The target is a sulfurtransferase from Pseudomonadota.

Target sequence: MSDFPYAPAGWSVSDAEAIAAKEGINLTDDHWELIRALQEYYSKAEFPKLREITDALEERFHAKGGMKYLHMAIPAGPIAQGCRLAGLKVPAGSIDPSFGTAA

Starting binder sequence: DTKEEKQDELYESLEEIDKQYKKYAEDFSDEKYEQFDGILQFLLIKGFQLLNGKISEEEYFSYFERAEEKLEDEKVRKLFRDWKKDIKRIINQ

The two are predicted to dock like this:
């Protein structure tokens, strides 16, 4: 509970674990921190924007190398996959790599 | 690792394109900026799929062409075409 203070209603760690299994990934400390960062941003943003999310993640992961680090660690896409893991709607500007057409 | 080196170089090429775009787009609306950021991230992610053997080169560049068609500004389109050449160099090295 305290590890995810901004979790959307009804979300639990088991939801992220089910999605990770479905998508064939192992959840790491980076994934959990990514989930926390995304949930916090969405809790405070009226209209989630891709650029604002990118800036928030760049700041949160700055010590590790920011968005470059996240894209290397999470090659399926840190924002789209992170939002799915976090129980959040993928933002309108983000293109989910699971579909076969350009936005 | 050759794959990891190509992934790193691909990301660096994205950073360069983003810098060039910002020079041209000082007065662009938030919507235009969001669209460009979305397209860059999409093509990076698909590029990683290509490098991991998940999609073919033909499929990758079909995504690139469709993404390019969404761009209305001719300077930005030229920037994208130049970036495509750089990506081809990276994946074929």
């Amino acid at each position: 509970m305290s590890d995810f203070p901004y979790a959307p209603a009804g979300w639990s760690v088991s939801d992220a674990e089910a999605i990770a299994a479905k998508e064939g990934i192992n959840l790491t400390d980076d994934h959990w921190e990514l989930i926390r960062a995304l949930q916090e941003y969405y809790s405070k943003a009226e209209f989630p924007k891709l650029r604002e999310i990118t800036d928030a993640l760049e700041e949160r992961f700055h010590a590790k190398g920011g968005m470059k680090y996240l894209h290397m660690a999470i090659p399926a896409g840190p924002i789209a996959q992170g939002c799915r893991l976090a129980g959040l709607k993928v933002p309108a500007g983000s293109i989910d790599p699971s579909f076969g057409t350009a936005a | 690792d050759t794959k990891e080196e190509k992934q790193d170089e691909l990301y660096e090429s994205l950073e360069e394109i983003d810098k060039q775009y910002k020079k041209y787009a000082e007065d662009f609306s938030d919507e235009k900026y969001e669209q460009f950021d979305g397209i860059l991230q999409f093509l990076l992610i698909k590029g990683f799929q290509l490098l991991n053997g998940k999609i073919s080169e033909e499929e990758y560049f079909s995504y690139f062409e469709r993404a390019e068609e969404k761009l209305e500004d001719e300077k930005v389109r030229k920037l994208f075409r130049d970036w495509k050449k750089d990506i081809k160099r990276i994946i074929n090295q």

All structures and changes in binding described here are computed predictions, and none has been measured.

## Candidate 1: Q49→M

The binder bearing Q49→M is predicted to underperform the starting design. Binder Q49, on helix 2, only grazes the target's P97, and with methionine in its place the complex has no reliably predicted arrangement. Methionine cannot make the hydrogen bonds of glutamine's amide, but so faint an original contact does not explain the loss. The starting sequence remains the working design.

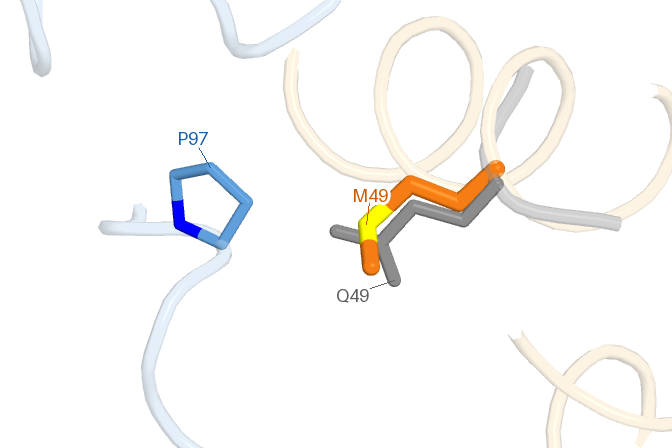
Q49→M near target P97, with the variant laid onto the earlier pose; the old side chain is gray, the new one orange and target residues blue. The close-ups each come from a single predicted structure, whose polar contacts are dashed; the discussion ignores those that don't recur across predictions.

## Candidate 2: Y11→Q/K46→I/K70→I

On this prediction, Y11→Q/K46→I/K70→I makes binding weaker. Binder Y11, on helix 1, lies against the target's M67, K68 and H71, whereas glutamine finds no lasting contact. On helix 2, K46 packs against target P97 and hydrogen-bonds to its backbone. Isoleucine has no side-chain donor and rests on target A102 instead.

The binder shifts, and although its I70, on helix 3, reaches target F99, its E34 loses hold of target L50. Removing the aromatic ring or the backbone bond could each be costly, but their effects cannot be separated here. The edits are dropped.

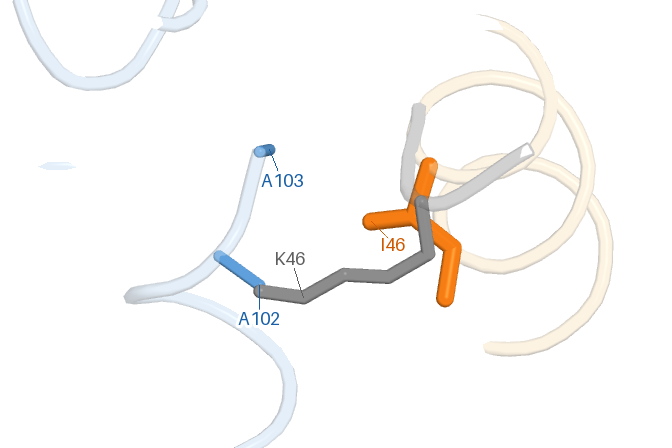
K46→I with target A102 and A103, the old binder laid onto the new pose.

## Candidate 3: Y11→W/Q41→K

In the Y11→W/Q41→K variant, the modelled interaction with the target is weakened. Tryptophan covers the same target residues as tyrosine. The clearer change is on helix 2, where binder Q41 packs against target L50 and hydrogen-bonds to target T54, while lysine gives up both and touches target A103.

Binder D37 also loses target L50, and binder D30 its salt bridge to target K49. A positive charge may be ill suited to a region bearing the target's K49 and R51, though the bulkier ring could also contribute. Neither edit is kept.

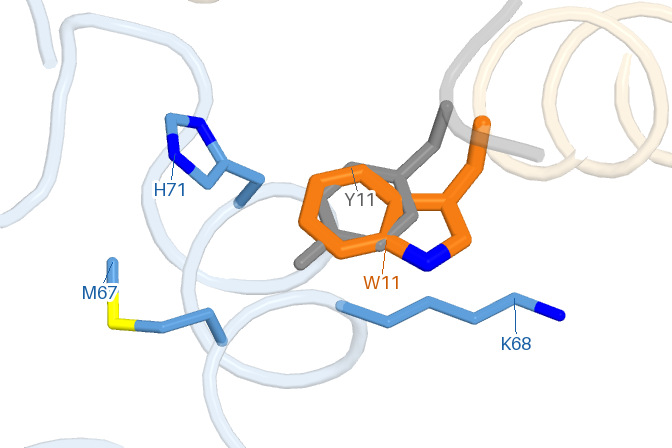
Y11→W with target M67, K68 and H71.

## Candidate 4: D30→E

The sequence containing D30→E is predicted to bind with about the same tightness. Binder D30, on helix 2, forms a salt bridge with target K49. Glutamate keeps the bridge and adds some packing against that lysine, while elsewhere binder K46 stops packing on target P97. The flexible target lysine appears to accept an acid of either length. The working design retains D30.

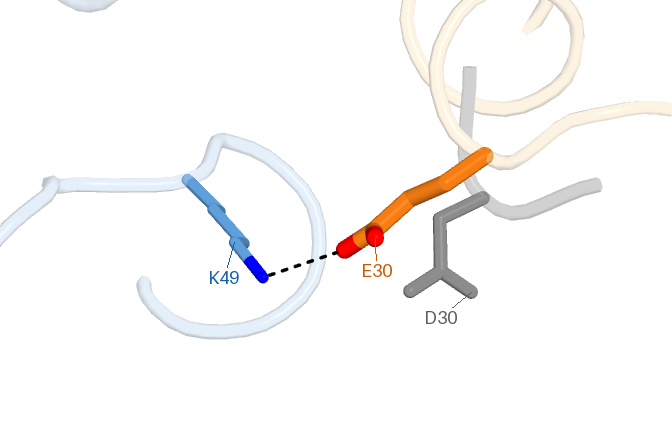
D30→E with target K49.

## Candidate 5: K22→Q/R66→K/A67→L

Modelling suggests that, with K22→Q/R66→K/A67→L, the binder gains affinity for the target. Binder K22, on helix 1, sits close to the like charge of target R51. Neutral glutamine removes that pairing and only brushes the arginine.

On helix 3, R66 has just a marginal contact with the target's G100 and T101, whereas lysine lies along its F99 and G100 and hydrogen-bonds to the G100 backbone. Binder A67 has no steady partner, but the longer leucine reaches the ring of target F99. Relieved repulsion and a better fit to this loop are both plausible causes. All three edits enter the working design.

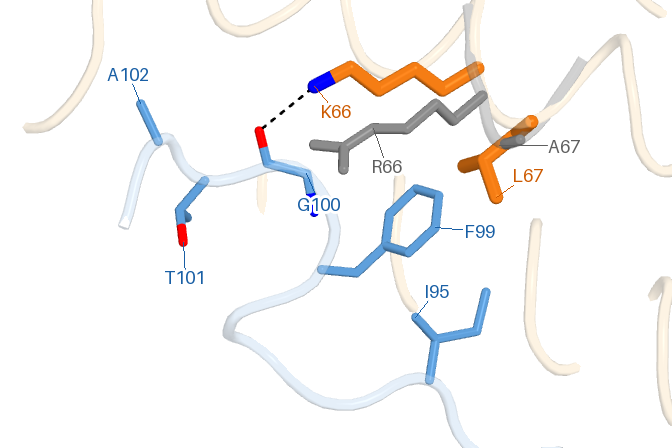
R66→K and A67→L with target I95, F99, G100, T101 and A102.

## Candidate 6: Y21→F/I45→T/N92→E

The binder bearing Y21→F/I45→T/N92→E outperforms the working design in the prediction. Binder positions 21 and 92, on helices 1 and 4, make no steady target contact before or after. On helix 2, I45 packs against the target's H71 and G77, while the smaller threonine only skims these and the nearby P75 and A76.

Other binder residues engage: Q41 hydrogen-bonds to target H71, Q49 bonds to the backbone of target P75, and Y33 packs against target R51. In exchange, binder D30 and E34 give up contacts with the target's K49 and L50. Less bulk at position 45 may let the helix settle differently, although that edit is not tested alone. The set is carried forward.

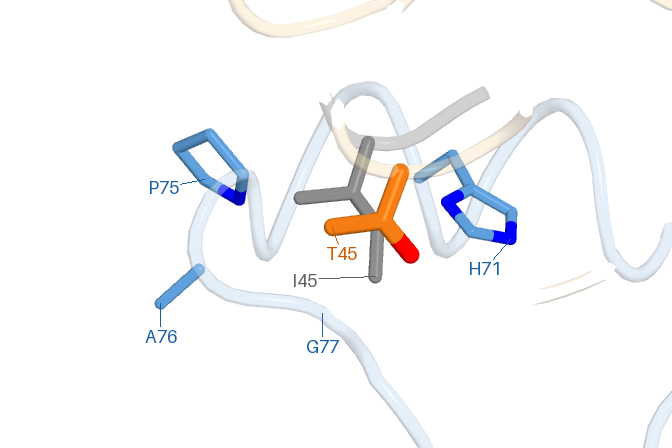
I45→T with target H71, P75, A76 and G77.

## Candidate 7: K54→M

On this prediction, K54→M makes binding stronger. Binder K54, in the loop after helix 2, has no stable contact with the target. Methionine packs against target P75, and elsewhere binder Y33 gains a hydrogen bond to target R51. A proline ring offers a nonpolar surface, which probably suits a flexible, uncharged side chain better than one ending in a charge. M54 joins the working design.

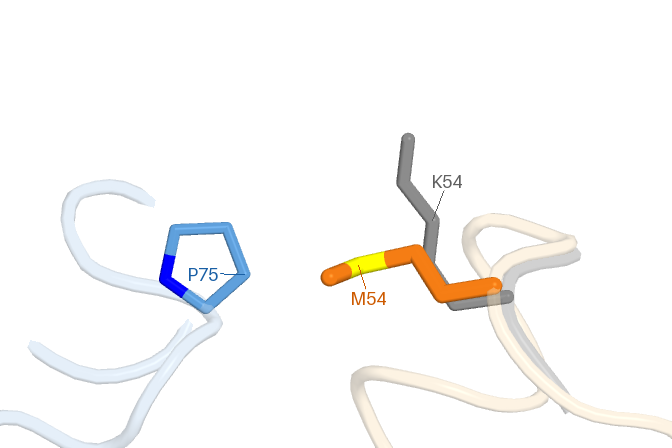
K54→M with target P75.

## Candidate 8: K70→M

In the K70→M variant, the modelled interaction is preserved. Binder K70 now lies against target F99, and methionine does the same, while binder L67 loses its contact with target I95. Lysine's hydrocarbon stem may already supply what the aromatic ring needs, leaving little to gain by removing the charge. K70 stays.

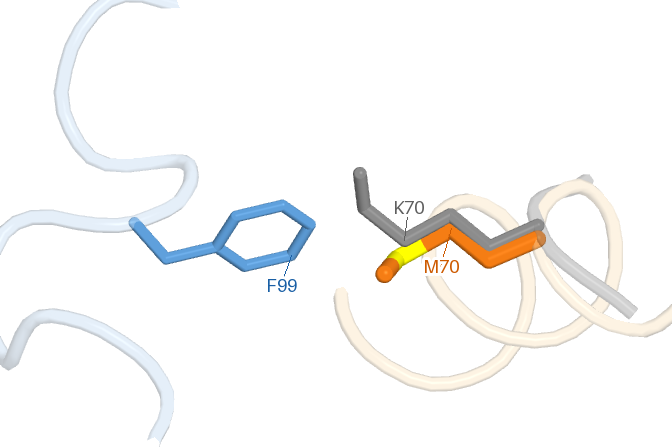
K70→M with target F99.

## Candidate 9: Y11→F/Q41→D/L43→V

The sequence containing Y11→F/Q41→D/L43→V is expected to bind about as tightly as the working design. Phenylalanine keeps tyrosine's packing on the target's M67 and K68, and binder position 43, on helix 2, stays clear of the target.

Binder Q41 packs against the target's L50 and I79 and hydrogen-bonds to its H71, but the shorter aspartate scarcely reaches H71 and I79. The bond from binder Y33 to target R51 also disappears. These contacts seem dispensable, or else their loss is offset in a way the contacts do not reveal. The edits are not adopted.

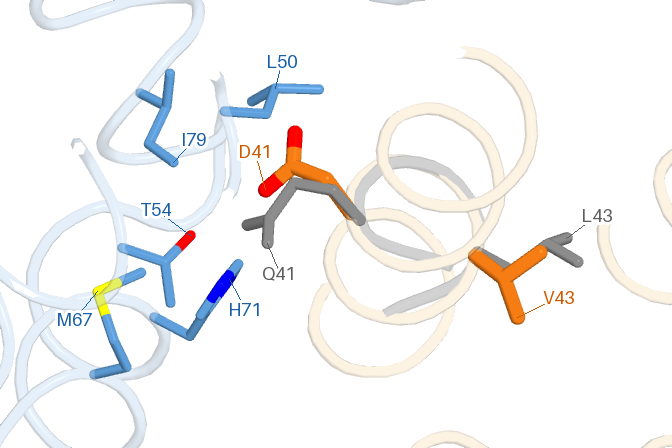
Q41→D and L43→V with target L50, T54, M67, H71 and I79.

## Candidate 10: Y24→R/Y63→F

Modelling suggests that, with Y24→R/Y63→F, the binder retains its affinity. Neither side chain at binder position 24, on helix 1, steadily touches the target. On helix 3, Y63 rests on the target's F99 and G100, as does phenylalanine, which suggests that the hydroxyl adds little to this contact. The working design is unchanged.

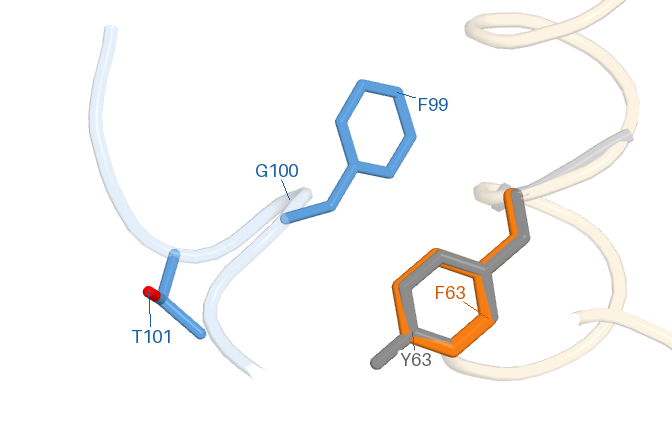
Y63→F with target F99, G100 and T101.

## Candidate 11: Q41→D/L67→E

The binder bearing Q41→D/L67→E is predicted to outperform the working design. Aspartate again replaces glutamine's packing and hydrogen bond with glancing contacts, here to the target's L50, H71 and I79. Binder L67 packs against the target's I95 and F99, while glutamate only grazes I95.

Contacts shift along helix 2. Binder F42 leaves target F99 and gains target D96 and P97, binder T45 also reaches P97, and binder I39 and Y33 lose their links to target I95 and R51, respectively.

The edited residues themselves touch less, so any benefit may come from this repacking or from added negative charge facing a basic target patch. Q41→D brought no net gain with different partners in candidate 9, and L67→E is not tested alone, so the credit belongs to the pair. Both are carried forward.

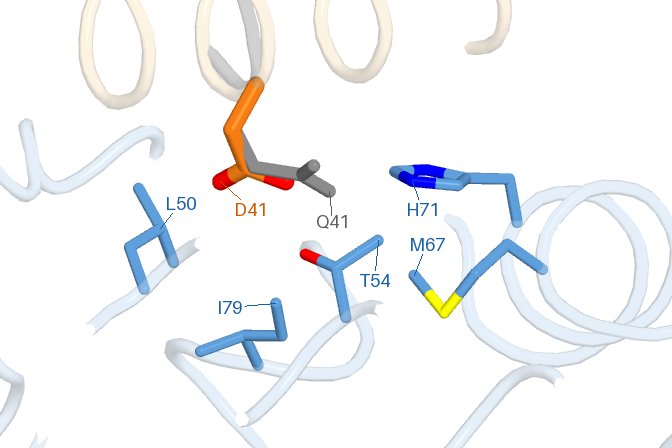
Q41→D with target L50, T54, M67, H71 and I79.

## Candidate 12: Y11→F

On this prediction, Y11→F leaves binding essentially no different. Both rings pack against the target's M67 and K68. Made alone, the edit indicates that these long target side chains need the ring's flat face and have little use for its hydroxyl. Y11 is retained.

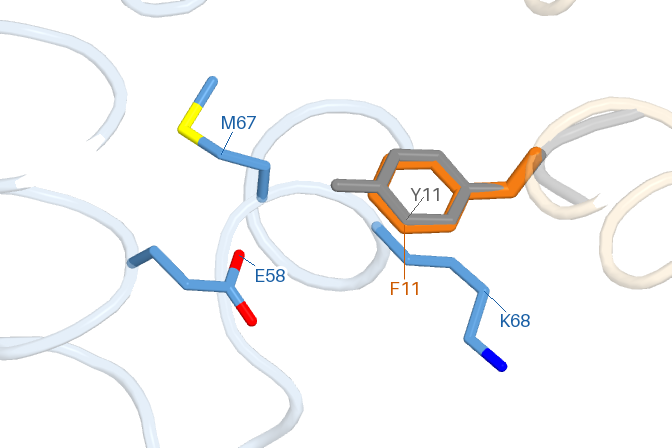
Y11→F with target E58, M67 and K68.

## Candidate 13: K75→R

In the K75→R variant, the predicted interaction holds steady. Binder position 75, on helix 4, has no lasting target contact with either side chain, and the exchange conserves the positive charge. The working design keeps lysine.

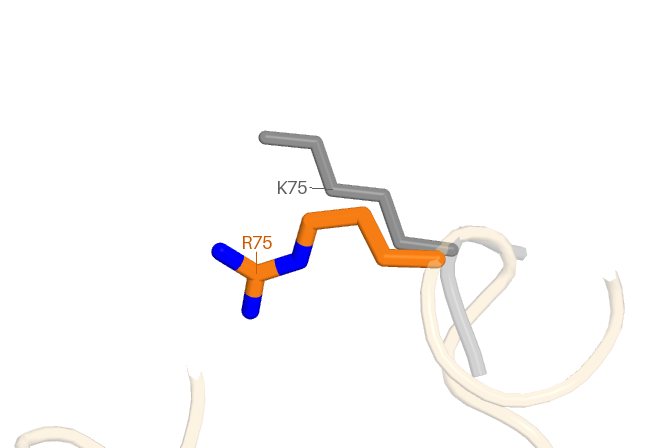
K75→R, with no target residue close enough to be drawn.

## Candidate 14: Q22→S

The sequence containing Q22→S binds with similar tightness in the model. Binder Q22 only brushes target R51, and the shorter serine does not reach it. Glutamine's contact thus seems unimportant. If position 22 helped in candidate 5, it more likely did so by shedding a positive charge. Q22 remains.

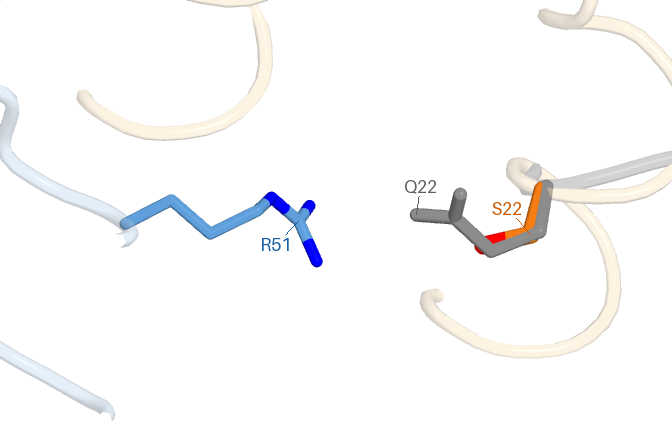
Q22→S with target R51.

## Candidate 15: Y11→F/K32→D/K70→M

Modelling suggests that, with Y11→F/K32→D/K70→M, the binder loses affinity. F11 keeps the packing on the target's M67 and K68. Binder position 32, on helix 2, makes no steady target contact before or after, and in this design neither does position 70. Binder E34 even regains packing and a backbone hydrogen bond with target L50.

The contacts do not account for the decline. Y11→F and K70→M were each neutral alone, the latter in an earlier design, so suspicion falls on the charge reversal at position 32 or on the combination. None of the edits is kept.

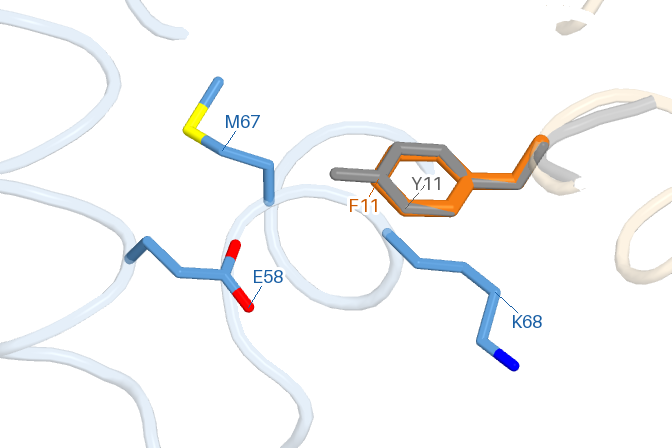
Y11→F with target E58, M67 and K68.

## Candidate 16: F80→L

The binder bearing F80→L outperforms the working design in the prediction. Binder position 80, on helix 4, has no steady target contact as either residue, yet binder Y33 recovers its hydrogen bond to target R51. A smaller hydrophobic side chain might adjust how the binder's helices pack together, but the contacts do not establish a mechanism. The edit is kept.

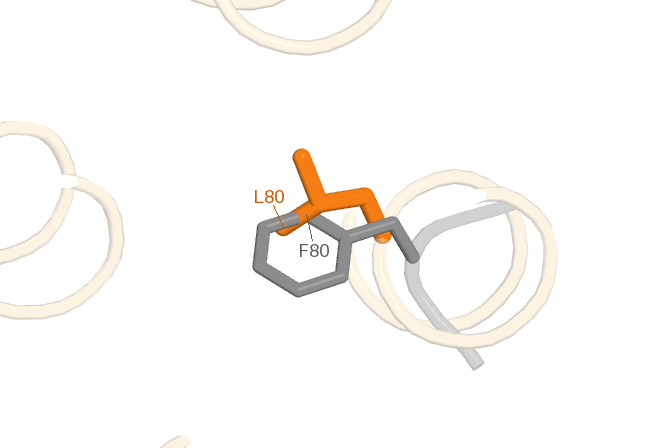
F80→L, with no target residue close enough to be drawn.

## What the target asks of a binder

Candidate 16 is the best design overall, with a confidently modelled interface and predicted binding far better than at the start. It carries Y21→F/K22→Q/Q41→D/I45→T/K54→M/R66→K/A67→E/F80→L/N92→E.

Final binder sequence: DTKEEKQDELYESLEEIDKQFQKYAEDFSDEKYEQFDGILDFLLTKGFQLLNGMISEEEYFSYFEKEEEKLEDEKVRKLLRDWKKDIKRIIEQ

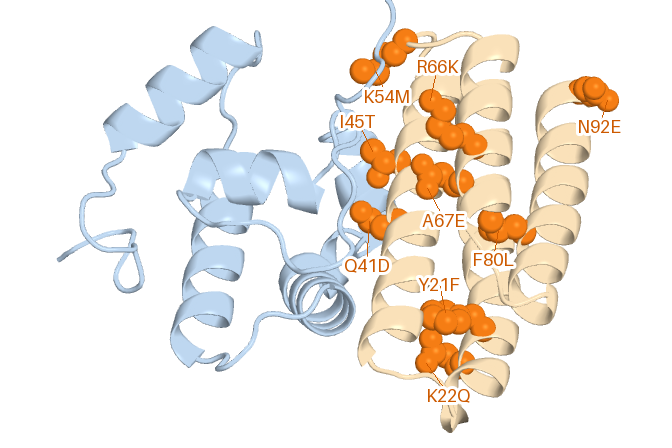
The whole final complex, with the target pale blue, the binder pale orange and the side chains that differ from the start as orange spheres.

The predictions favor acids opposite the target's basic residues. Binder D8 pairs with target K68, and binder D30 with target K49, where glutamate serves equally well. Target R51 takes salt bridges from binder D18 and D37 and a hydrogen bond from binder Y33. Nearby binder position 22 accepts a neutral polar residue, either glutamine or serine.

They also favor nonpolar packing beside these charges. Binder position 11 suits tyrosine or phenylalanine against the target's M67 and K68, and methionine at binder position 54 covers target P75, a benefit shown by a single edit. Helix 2 carries most of the interface: F42 lies on the target's I95, D96 and P97, L44 on its H71, and F48 on its H71 and M72. The short D41 and T45, each adopted along with other edits, fit against target L50 and P97, respectively.

The target's loops offer backbone groups to hydrogen-bond donors, with binder K46 bonding to target P97 and F99, and binder Q49 to target P75. The predictions argue against methionine at position 49. More tentatively, because these edits came in groups, they discourage lysine at 22 or 41, glutamine at 11, isoleucine at 46 and aspartate at 32.